# Tuning an antibody against a Methylobacterium DUF6894 protein

The target is a DUF6894 domain-containing protein from Methylobacterium, and the sequence shown may be a single domain of it.

Target sequence: MARYRFHCTNGLECVFDARGADIRAAGRLPLRARRVAVDVMRALSDRTDWSEWQVSVHDLTGRRVMVQPFRQLVGDRPLAA

The site combines strand residues, including His7, Thr9, Gln54 and His58, with loop residues, including the stretch from Asn10 to Phe16, Glu52 and Arg64. The binder is an antibody Fv.

Starting design: VH: QVQLQESGPGLVKPSETLSLTCSVSGGEFSGYLWTWIRQPPGKGLEWVGYIRDDGSANYNPSLKSRITISVAPSKNHFSLELTSMTAADTAVYYCARSEGENNREIAYWGQGTLVTVSS VL: DIVMTQSPVSLPVTPGEPASISCNSSQSSQKAPITRIVDWYLQKPGQSPKLMIYLNSLRDFGVPDRFSGSGSGTDFTLKISRVEAEDVGVYYCMQSTPTSTTFGPGTRVDIK

Co-folded model of the target and the binder:
């Protein structure tokens, strides 16, 4: 089990994850990244274009361990324009 | 470890077209933004443009009418053409790989090549 | 297009002392929870630029922990807790918009 932070960014702006989450195994990181991405989209519900957004996953030293594009986490097709 | 190397002429006449190629080795080509940055002697860095491995490109608005960036993923190359060169275009030209969207995190740079515009 | 400014233009330092470099963006602040982001680059004499800090505060691979970044909104800072001779060079901040990428004008750090 290790602690990770799940920052969401499109390279222009970022929603930083100040608290992070404890994850039992590295194979579970994509599931948490999906949850974080969905939470960000719900919190910013007036936005319709998520095509450049990614979840950037970091350990507590700040090292990036994974990048997950939102388009890969939100099902088989993008949201309608 | 990914390495980038610029190649092309070091001298270009006014009004002619600059053509540069960046050769990429030692890393993944797909999934990144491939960018050109230039630096006039003694001055700061200026972004020229970038291209995705699928061929979609984004150009600096101040140069956009003169830029063409192309990608050849099967050869691990991408290129820059800049038309109608003037003395103001004299610079060191860098190719680079960006790790993030919108040209963020430009982590790997070529050594740069000086291009001088002179008659 | 955005305008990036940096201060100071030139920063002479004594080895072992701290250094601080500021970057300001003409882009307006975002409403919470959204924050604007910058990256920082060092260009050592005779070398290509090197990514040092990204996402305002995260160190790139191999960057010593004496380097730190902070800031939000329109104002961003890079700090070196104890300057070493190898830290000499020009530091650039960088920010993007949907249509452009803009570097700051640079801050020259040199040993006095």
């Amino acid at each position: 089990m290790a602690r990770y932070r799940f920052h969401c960014t499109n390279g222009l702006e970022c929603v930083f994850d100040a608290r992070g989450a404890d994850i039992r195994a590295a194979g579970r990181l994509p599931l948490r990244a999906r949850r974080v991405a969905v939470d960000v989209m719900r919190a910013l519900s007036d936005r319709t274009d998520w095509s450049e957004w990614q979840v950037s996953v970091h350990d507590l030293t700040g090292r990036r361990v994974m990048v997950q594009p939102f388009r890969q986490l939100v099902g088989d097709r993008p949201l309608a324009a | 470890q990914v390495q980038l190397q610029e190649s092309g002429p070091g001298l270009v006449k006014p009004s002619e077209t600059l053509s540069l190629t960046c050769s990429v080795s030692g890393g993944e080509f797909s999934g990144y933004l491939w960018t050109w940055i230039r630096q006039p002697p003694g001055k700061g860095l200026e972004w020229v443009g970038y291209i995705r491995d699928d061929g979609s490109a984004n150009y600096n608005p101040s140069l956009k009418s003169r830029i063409t960036i192309s990608v050849a993923p099967s050869k691990n190359h991408f290129s820059l053409e800049l038309t109608s060169m003037t003395a103001a275009d004299t610079a060191v030209y860098y190719c680079a790989r960006s790790e993030g969207e919108n040209n963020r995190e430009i982590a790997y740079w070529g050594q740069g090549t000086l291009v001088t515009v002179s008659s | 297009d955005i305008v990036m400014t940096q201060s100071p233009v030139s920063l002479p330092v004594t080895p072992g002392e701290p250094a601080s470099i500021s970057c300001n963006s003409s882009q307006s602040s975002q409403k919470a929870p959204i924050t604007r982001i910058v990256d920082w680059y060092l260009q050592k004499p005779g070398q290509s630029p090197k990514l040092m800090i990204y996402l305002n505060s995260l160190r790139d691979f191999g960057v010593p922990d004496r380097f730190s970044g902070s800031g939000s909104g329109t104002d961003f800072t890079l700090k070196i807790s104890r300057v070493e001779a190898e830290d000499v060079g020009v530091y650039y901040c960088m920010q993007s918009t949907p249509t452009s990428t803009t570097f700051g004008p640079g801050t020259r750090v040199d040993i006095k």

Binder residues carry H: for the heavy chain or L: for the light chain, and target residues have no prefix. Numbering runs sequentially along each chain. Each round is compared with the parent sequence, the best design so far, and mutations are kept only where stated. Nothing here is measured: every structure and outcome comes from computational prediction.

## Round 1: L:L55D and L:P98V

Weaker or stronger: the binder with L:L55D and L:P98V?

Prediction: Much weaker. In the parent, L:Leu55 in CDR-L2 rests against Thr9 and Phe16, and L:Pro98 in CDR-L3 meets Leu12. The variant cannot be placed reliably on the target. Burying a charge beside Phe16 could be costly, but either mutation may be responsible.

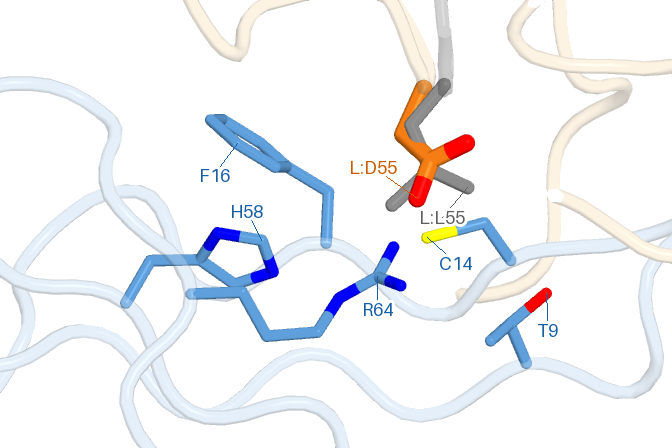
L:L55D near Thr9, Phe16 and His58, with the old side chain gray, the new one orange and target residues blue. Each close-up shows one of several predicted models, with close polar atoms joined by dashes; the description keeps to bonds found in a majority of the models.

## Round 2: H:E105M

How does the H:E105M variant compare with the parent sequence in affinity?

Prediction: It falls far short. H:Glu105 in CDR-H3 forms a salt bridge with Arg64, which neutral methionine cannot replace. No dependable binding mode emerges, suggesting that this charge pair helps anchor the loop.

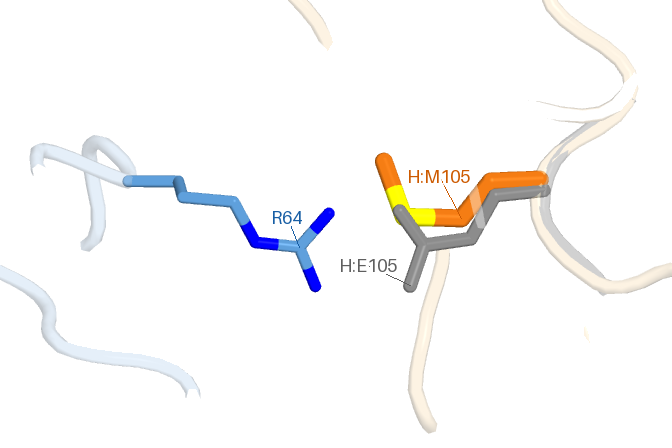
H:E105M beside Arg64, with the variant overlaid on the parent's pose.

## Round 3: H:N103D

What would you expect if H:N103D were applied to the binder?

Prediction: Expect weaker binding, likely. H:Asn103 in CDR-H3 has no consistent contact with the target, yet the aspartate variant's position becomes uncertain. The contacts do not explain the loss.

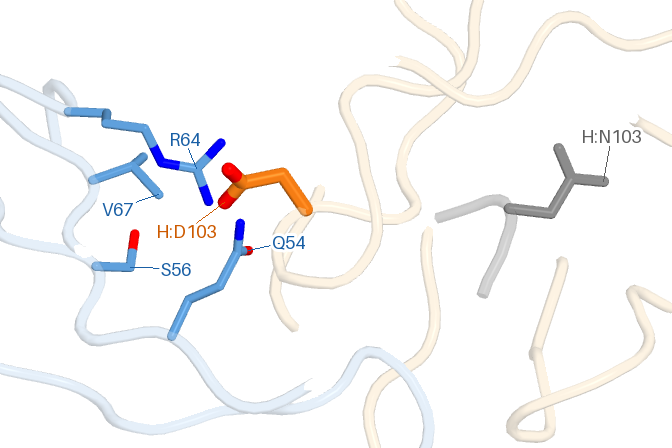
H:N103D near Gln54, Ser56, Arg64 and Val67, overlaid on the parent's pose.

## Round 4: H:E101N

Give a verdict on H:E101N: tighter, looser or the same?

Prediction: Tighter. H:Glu101 in CDR-H3 lies against the target's Glu52, putting like charges together. Neutral asparagine contacts Val67 instead, and relief of the repulsion probably explains the gain. H:Asn103 acquires a hydrogen bond to Gln54, while H:Asn102 lets go of Asn10, Gly11 and Leu12. This variant becomes the parent sequence.

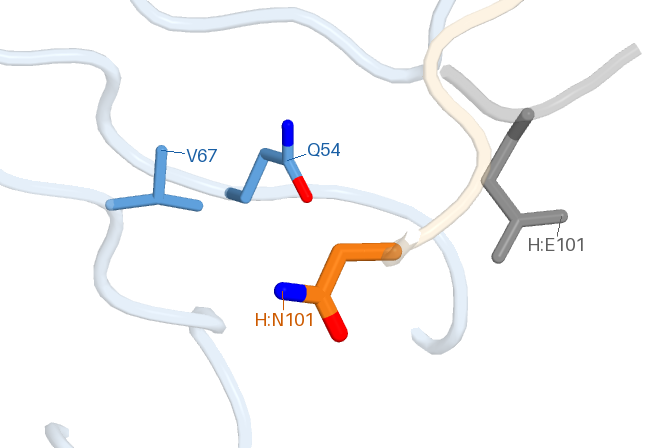
H:E101N near Gln54 and Val67, with the old binder overlaid on the new pose.

## Round 5: H:N102F

True or false: H:N102F changes binding very little.

Prediction: False; binding deteriorates sharply. H:Asn102 in CDR-H3 now sits against Glu52. Phenylalanine keeps that contact, reaches Gln54 and Pro69, and makes a backbone hydrogen bond with Gly11, but L:Gln30 loses its hydrogen bond to Glu13. The ring may suit these largely polar surroundings poorly despite touching more of them.

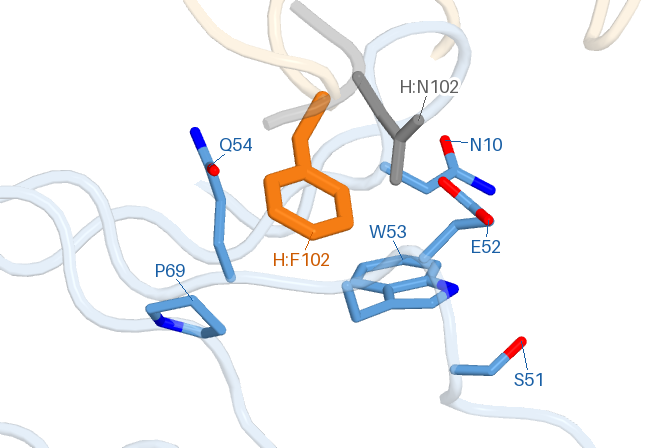
H:N102F among Asn10, Glu52, Gln54 and Pro69.

## Round 6: L:L58Q

Weaker or stronger: the binder with L:L58Q?

Prediction: Neither. L:Leu58 in CDR-L2 leans on His58, and glutamine does likewise. H:Asn102 gains a backbone hydrogen bond with Gly11, to no evident benefit. This contact appears to accept a polar or a nonpolar side chain of similar size.

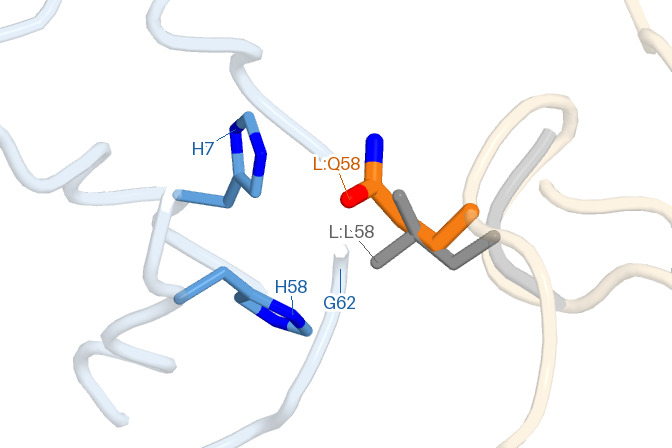
L:L58Q near His7, His58 and Gly62.

## Round 7: H:R104L

How does the affinity of the H:R104L variant compare with the parent's?

Prediction: It falls short. H:Arg104 in CDR-H3 lies against Leu12, whereas leucine meets Gly11. Hydrogen bonds reshuffle: H:Asn101 gains Gln54 and the Glu52 backbone, H:Asn102 regains the Asn10 backbone, and H:Asn103 loses Gln54. Arginine's length, or its positive charge near Glu52, may be what is missed.

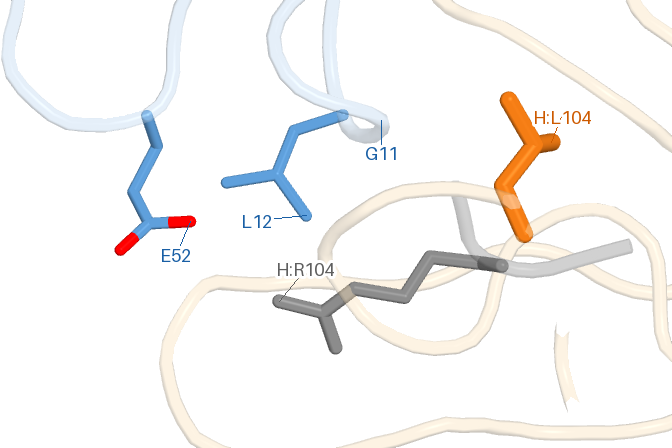
H:R104L near Gly11, Leu12 and Glu52.

## Round 8: L:T35S and L:Y54W

What would you expect from L:T35S together with L:Y54W?

Prediction: Expect much weaker binding, likely. L:Thr35 in CDR-L1 pairs its backbone with that of Cys14 and touches Phe16, while the framework residue L:Tyr54 lies against His58 and Arg64. The variant finds no convincing placement. Tryptophan may crowd its neighbours, or serine may cover Phe16 less well; the effects cannot be separated.

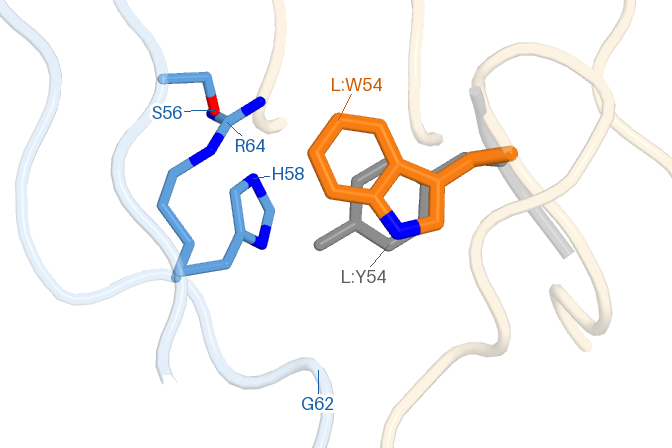
L:Y54W near Ser56, His58, Gly62 and Arg64.

## Round 9: L:L55K and L:R59S

Give a verdict on L:L55K with L:R59S: tighter, looser or the same?

Prediction: Far looser. Both sit in CDR-L2, where L:Leu55 contacts Phe16 and L:Arg59 only grazes Thr61. The variant's binding mode is unresolved. As in round 1, a charge at L:55 is a plausible cause, but the accompanying mutation prevents a firm conclusion.

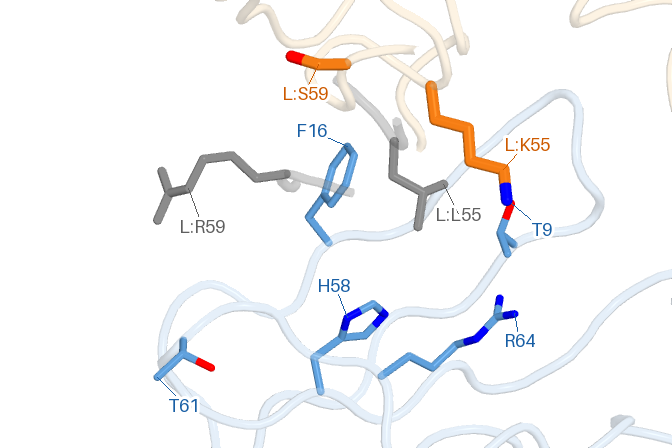
L:L55K and L:R59S near Thr9, Phe16, His58 and Thr61.

## Round 10: L:L55V

True or false: L:L55V leaves binding almost unchanged.

Prediction: False; binding deteriorates. The shorter valine touches Cys14 in place of Phe16. L:Thr35 and L:Asn56 also lose Phe16, and L:Tyr54 loses Arg64, which new CDR-H3 contacts fail to offset. Being hydrophobic seems insufficient here: leucine's reach probably helps keep Phe16 covered.

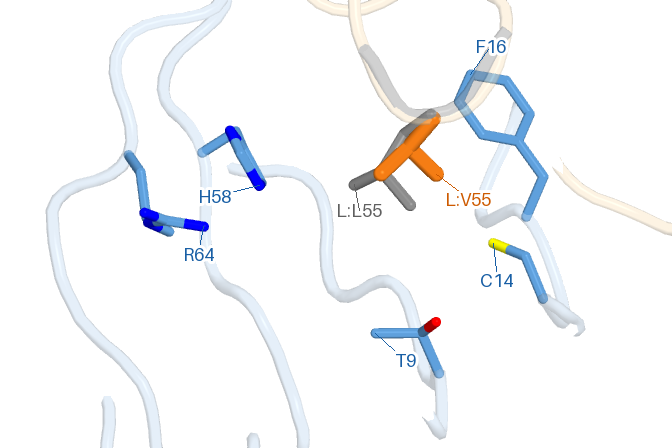
L:L55V near Thr9, Cys14 and Phe16.

## Round 11: H:N103Y and L:R36Y

Weaker or stronger: the binder with H:N103Y and L:R36Y?

Prediction: Weaker. H:Tyr103 retains asparagine's hydrogen bond to Gln54 and spreads across Thr9, Arg64 and Val67. In CDR-L1, however, L:Arg36's salt bridge with Glu13 gives way to simple contact, and L:Tyr54 loses Arg64. The missing charge pair may outweigh the added surface, though neither mutation is tested alone.

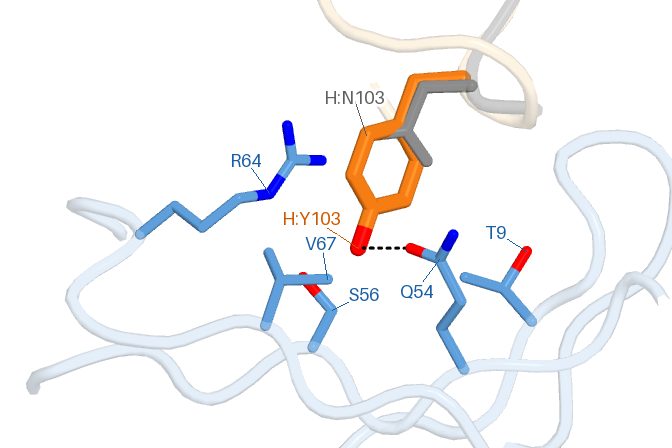
H:N103Y near Thr9, Gln54, Arg64 and Val67.

## Round 12: L:L58F

How does the L:L58F variant compare with the parent sequence in affinity?

Prediction: It outperforms the parent by a wide margin. Leucine touches only His58, while phenylalanine also reaches His7 and Gly62. A broad, flat ring probably fills this histidine-lined patch as neither leucine nor glutamine can.

Elsewhere, H:Asn101 and H:Asn102 gain hydrogen bonds to the backbones of Glu52 and Asn10, respectively, while H:Asn103 releases Gln54 and L:Gln30 releases Glu13. The mutation joins H:E101N in the parent sequence.

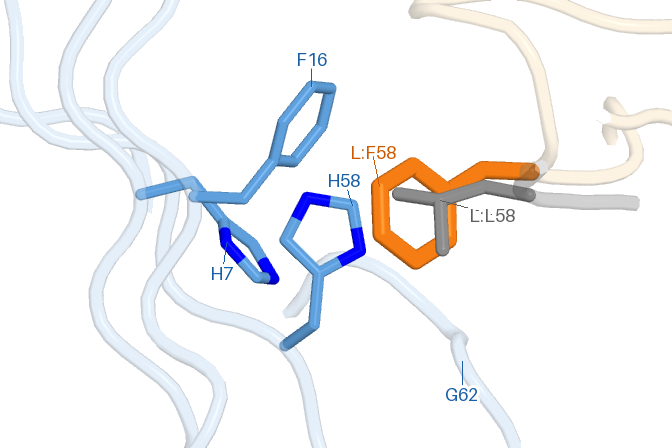
L:L58F near His7, Phe16, His58 and Gly62.

## Round 13: H:N103D and L:T35Q

What would you expect if H:N103D and L:T35Q were applied together?

Prediction: Expect weaker binding, likely. L:Gln35 preserves threonine's contacts with Cys14 and Phe16. Where H:Asn103 has no lasting contact, aspartate forms a hydrogen bond with Gln54 and a salt bridge with Arg64, and H:Arg104 pairs with Glu52. But H:Asn101 and H:Asn102 lose their bonds to the target's backbone. Since H:N103D alone also fares worse in round 3, it is the likelier cause, perhaps by shifting the loop.

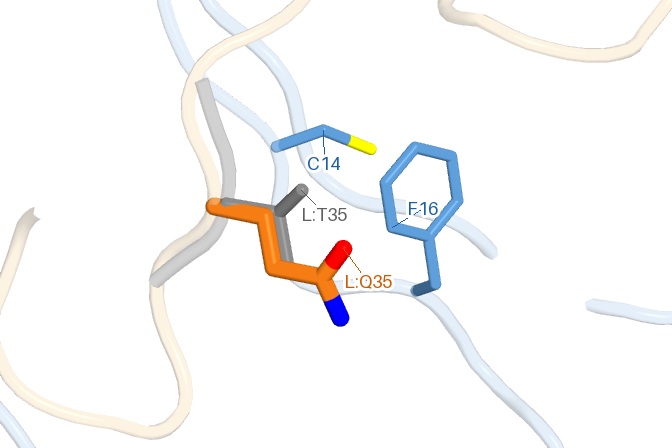
L:T35Q beside Cys14 and Phe16.

## Round 14: H:N101S and L:T35Q

Give a verdict on H:N101S with L:T35Q: tighter, looser or the same?

Prediction: Tighter. H:Ser101 keeps asparagine's hydrogen bond to the Glu52 backbone and adds contact with Asn10, suggesting that a small polar residue fits well. L:Gln35 again holds Cys14 and Phe16 as threonine does. L:Gln30 regains Glu13 and L:Leu55 reaches Cys14, while L:Pro33 loses Leu44. Neither mutation can be credited alone, and both enter the parent sequence.

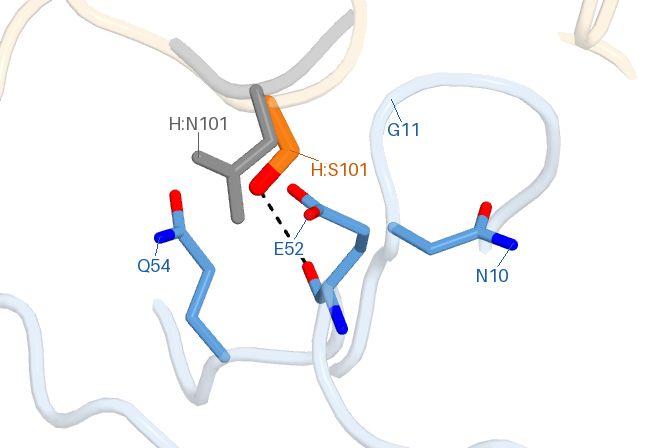
H:N101S near Asn10, Gly11, Glu52 and Gln54.

## Round 15: H:S101Y

True or false: H:S101Y has little effect on binding.

Prediction: False; binding deteriorates greatly. Tyrosine gives up serine's contacts with Asn10 and Glu52 and finds no stable replacement. H:Asn102 also loses Asn10, Gly11 and Leu12. New contacts, including a salt bridge from H:Arg104 to Glu52, do not compensate. The ring is probably too large for the space serine occupies.

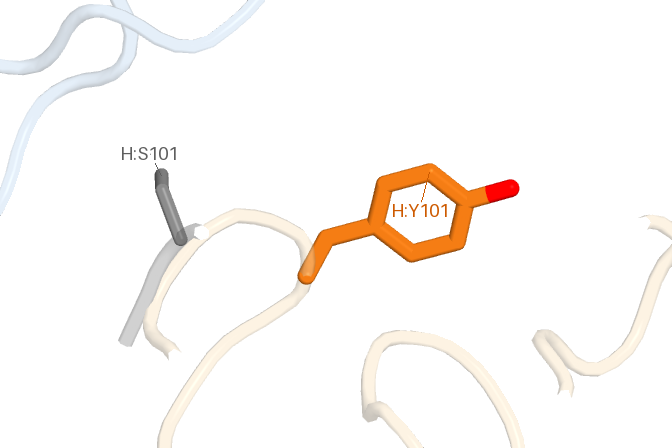
H:S101Y with the old binder overlaid on the new pose and no target residue close enough to draw.

## Round 16: L:Q35F

Weaker or stronger: the binder with L:Q35F?

Prediction: Neither. Like glutamine, phenylalanine touches Phe16 and keeps the backbone hydrogen bond with Cys14. That bond needs no particular side chain, which may explain why such different residues serve here. L:Gln35 stays.

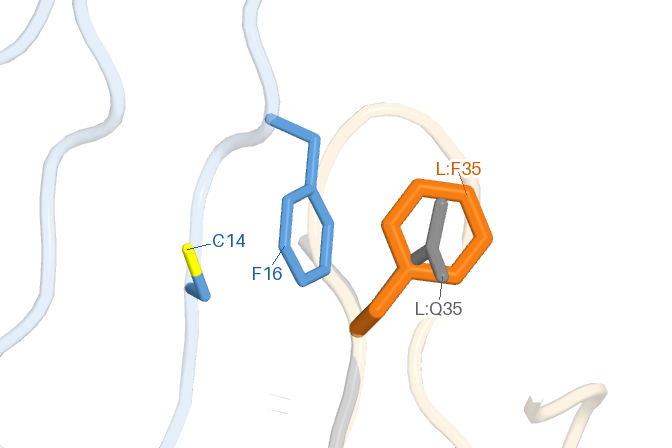
L:Q35F beside Cys14 and Phe16.

## Round 17: L:P33W

How does the affinity of the L:P33W variant compare with the parent's?

Prediction: It matches the parent closely. L:Pro33 in CDR-L1 touches Val15, and tryptophan extends to Ala43 and Leu44 as well. L:Ile34 gains Val15, but L:Gln30 loses its hydrogen bond to Glu13, so gains and losses may cancel. L:Pro33 stays.

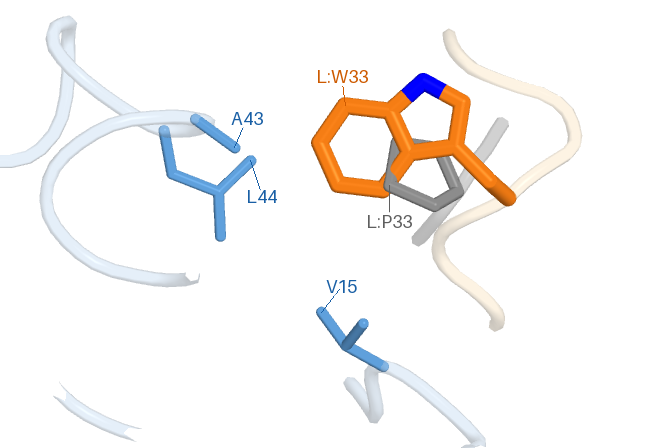
L:P33W near Val15, Ala43 and Leu44.

## The final design

The best design comes from round 14 and differs from the start by H:E101S, L:T35Q and L:L58F. It is predicted to bind far more strongly than the starting design, and its interface is modelled with confidence.

Final sequence: VH: QVQLQESGPGLVKPSETLSLTCSVSGGEFSGYLWTWIRQPPGKGLEWVGYIRDDGSANYNPSLKSRITISVAPSKNHFSLELTSMTAADTAVYYCARSEGSNNREIAYWGQGTLVTVSS VL: DIVMTQSPVSLPVTPGEPASISCNSSQSSQKAPIQRIVDWYLQKPGQSPKLMIYLNSFRDFGVPDRFSGSGSGTDFTLKISRVEAEDVGVYYCMQSTPTSTTFGPGTRVDIK

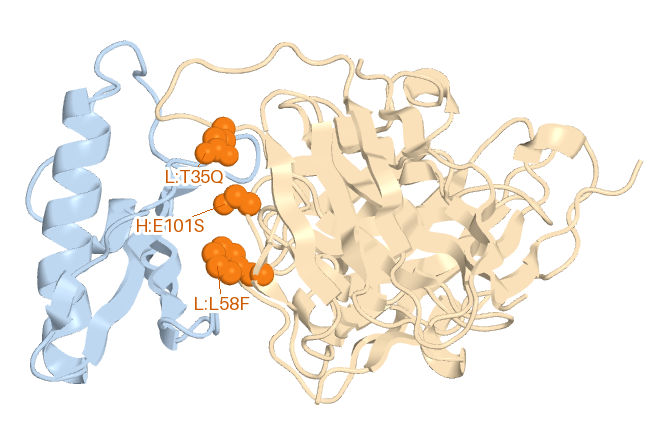
The final complex, with the target pale blue, the binder pale orange and the side chains that differ from the start as orange spheres.

## What this target wants from a binder

On the light chain, the predictions favor an aromatic ring at L:58, where phenylalanine spans His7, His58 and Gly62, and leucine at L:55 against Thr9, Cys14 and Phe16. L:Tyr54 supports them by meeting His58 and Arg64. CDR-L1 follows the stretch from Gly11 to Phe16, with nonpolar contacts from L:Ile34 and L:Ile37 and a backbone bond from L:35 to Cys14. Larger rings at L:33 and L:35 are tolerated without predicted benefit.

On the heavy chain, they favor a small, neutral, polar residue at H:101 beside Glu52, asparagine at H:102 and arginine at H:104 against the backbone of Asn10 and Gly11, and glutamate at H:105 opposite Arg64. In the final model, H:Arg52 of CDR-H2 supplies a positive partner for the target's Glu52.

The predictions argue against a negative charge at H:101 or H:103, bulky rings at H:101 or H:102, a shorter side chain at L:55, and nonpolar replacements for H:Arg104 or H:Glu105. Charges at L:55, tryptophan at L:54 and removal of L:Arg36 are also suspect, though each appears only alongside another mutation. Extra contacts are a poor guide when they come at the expense of existing hydrogen bonds and salt bridges.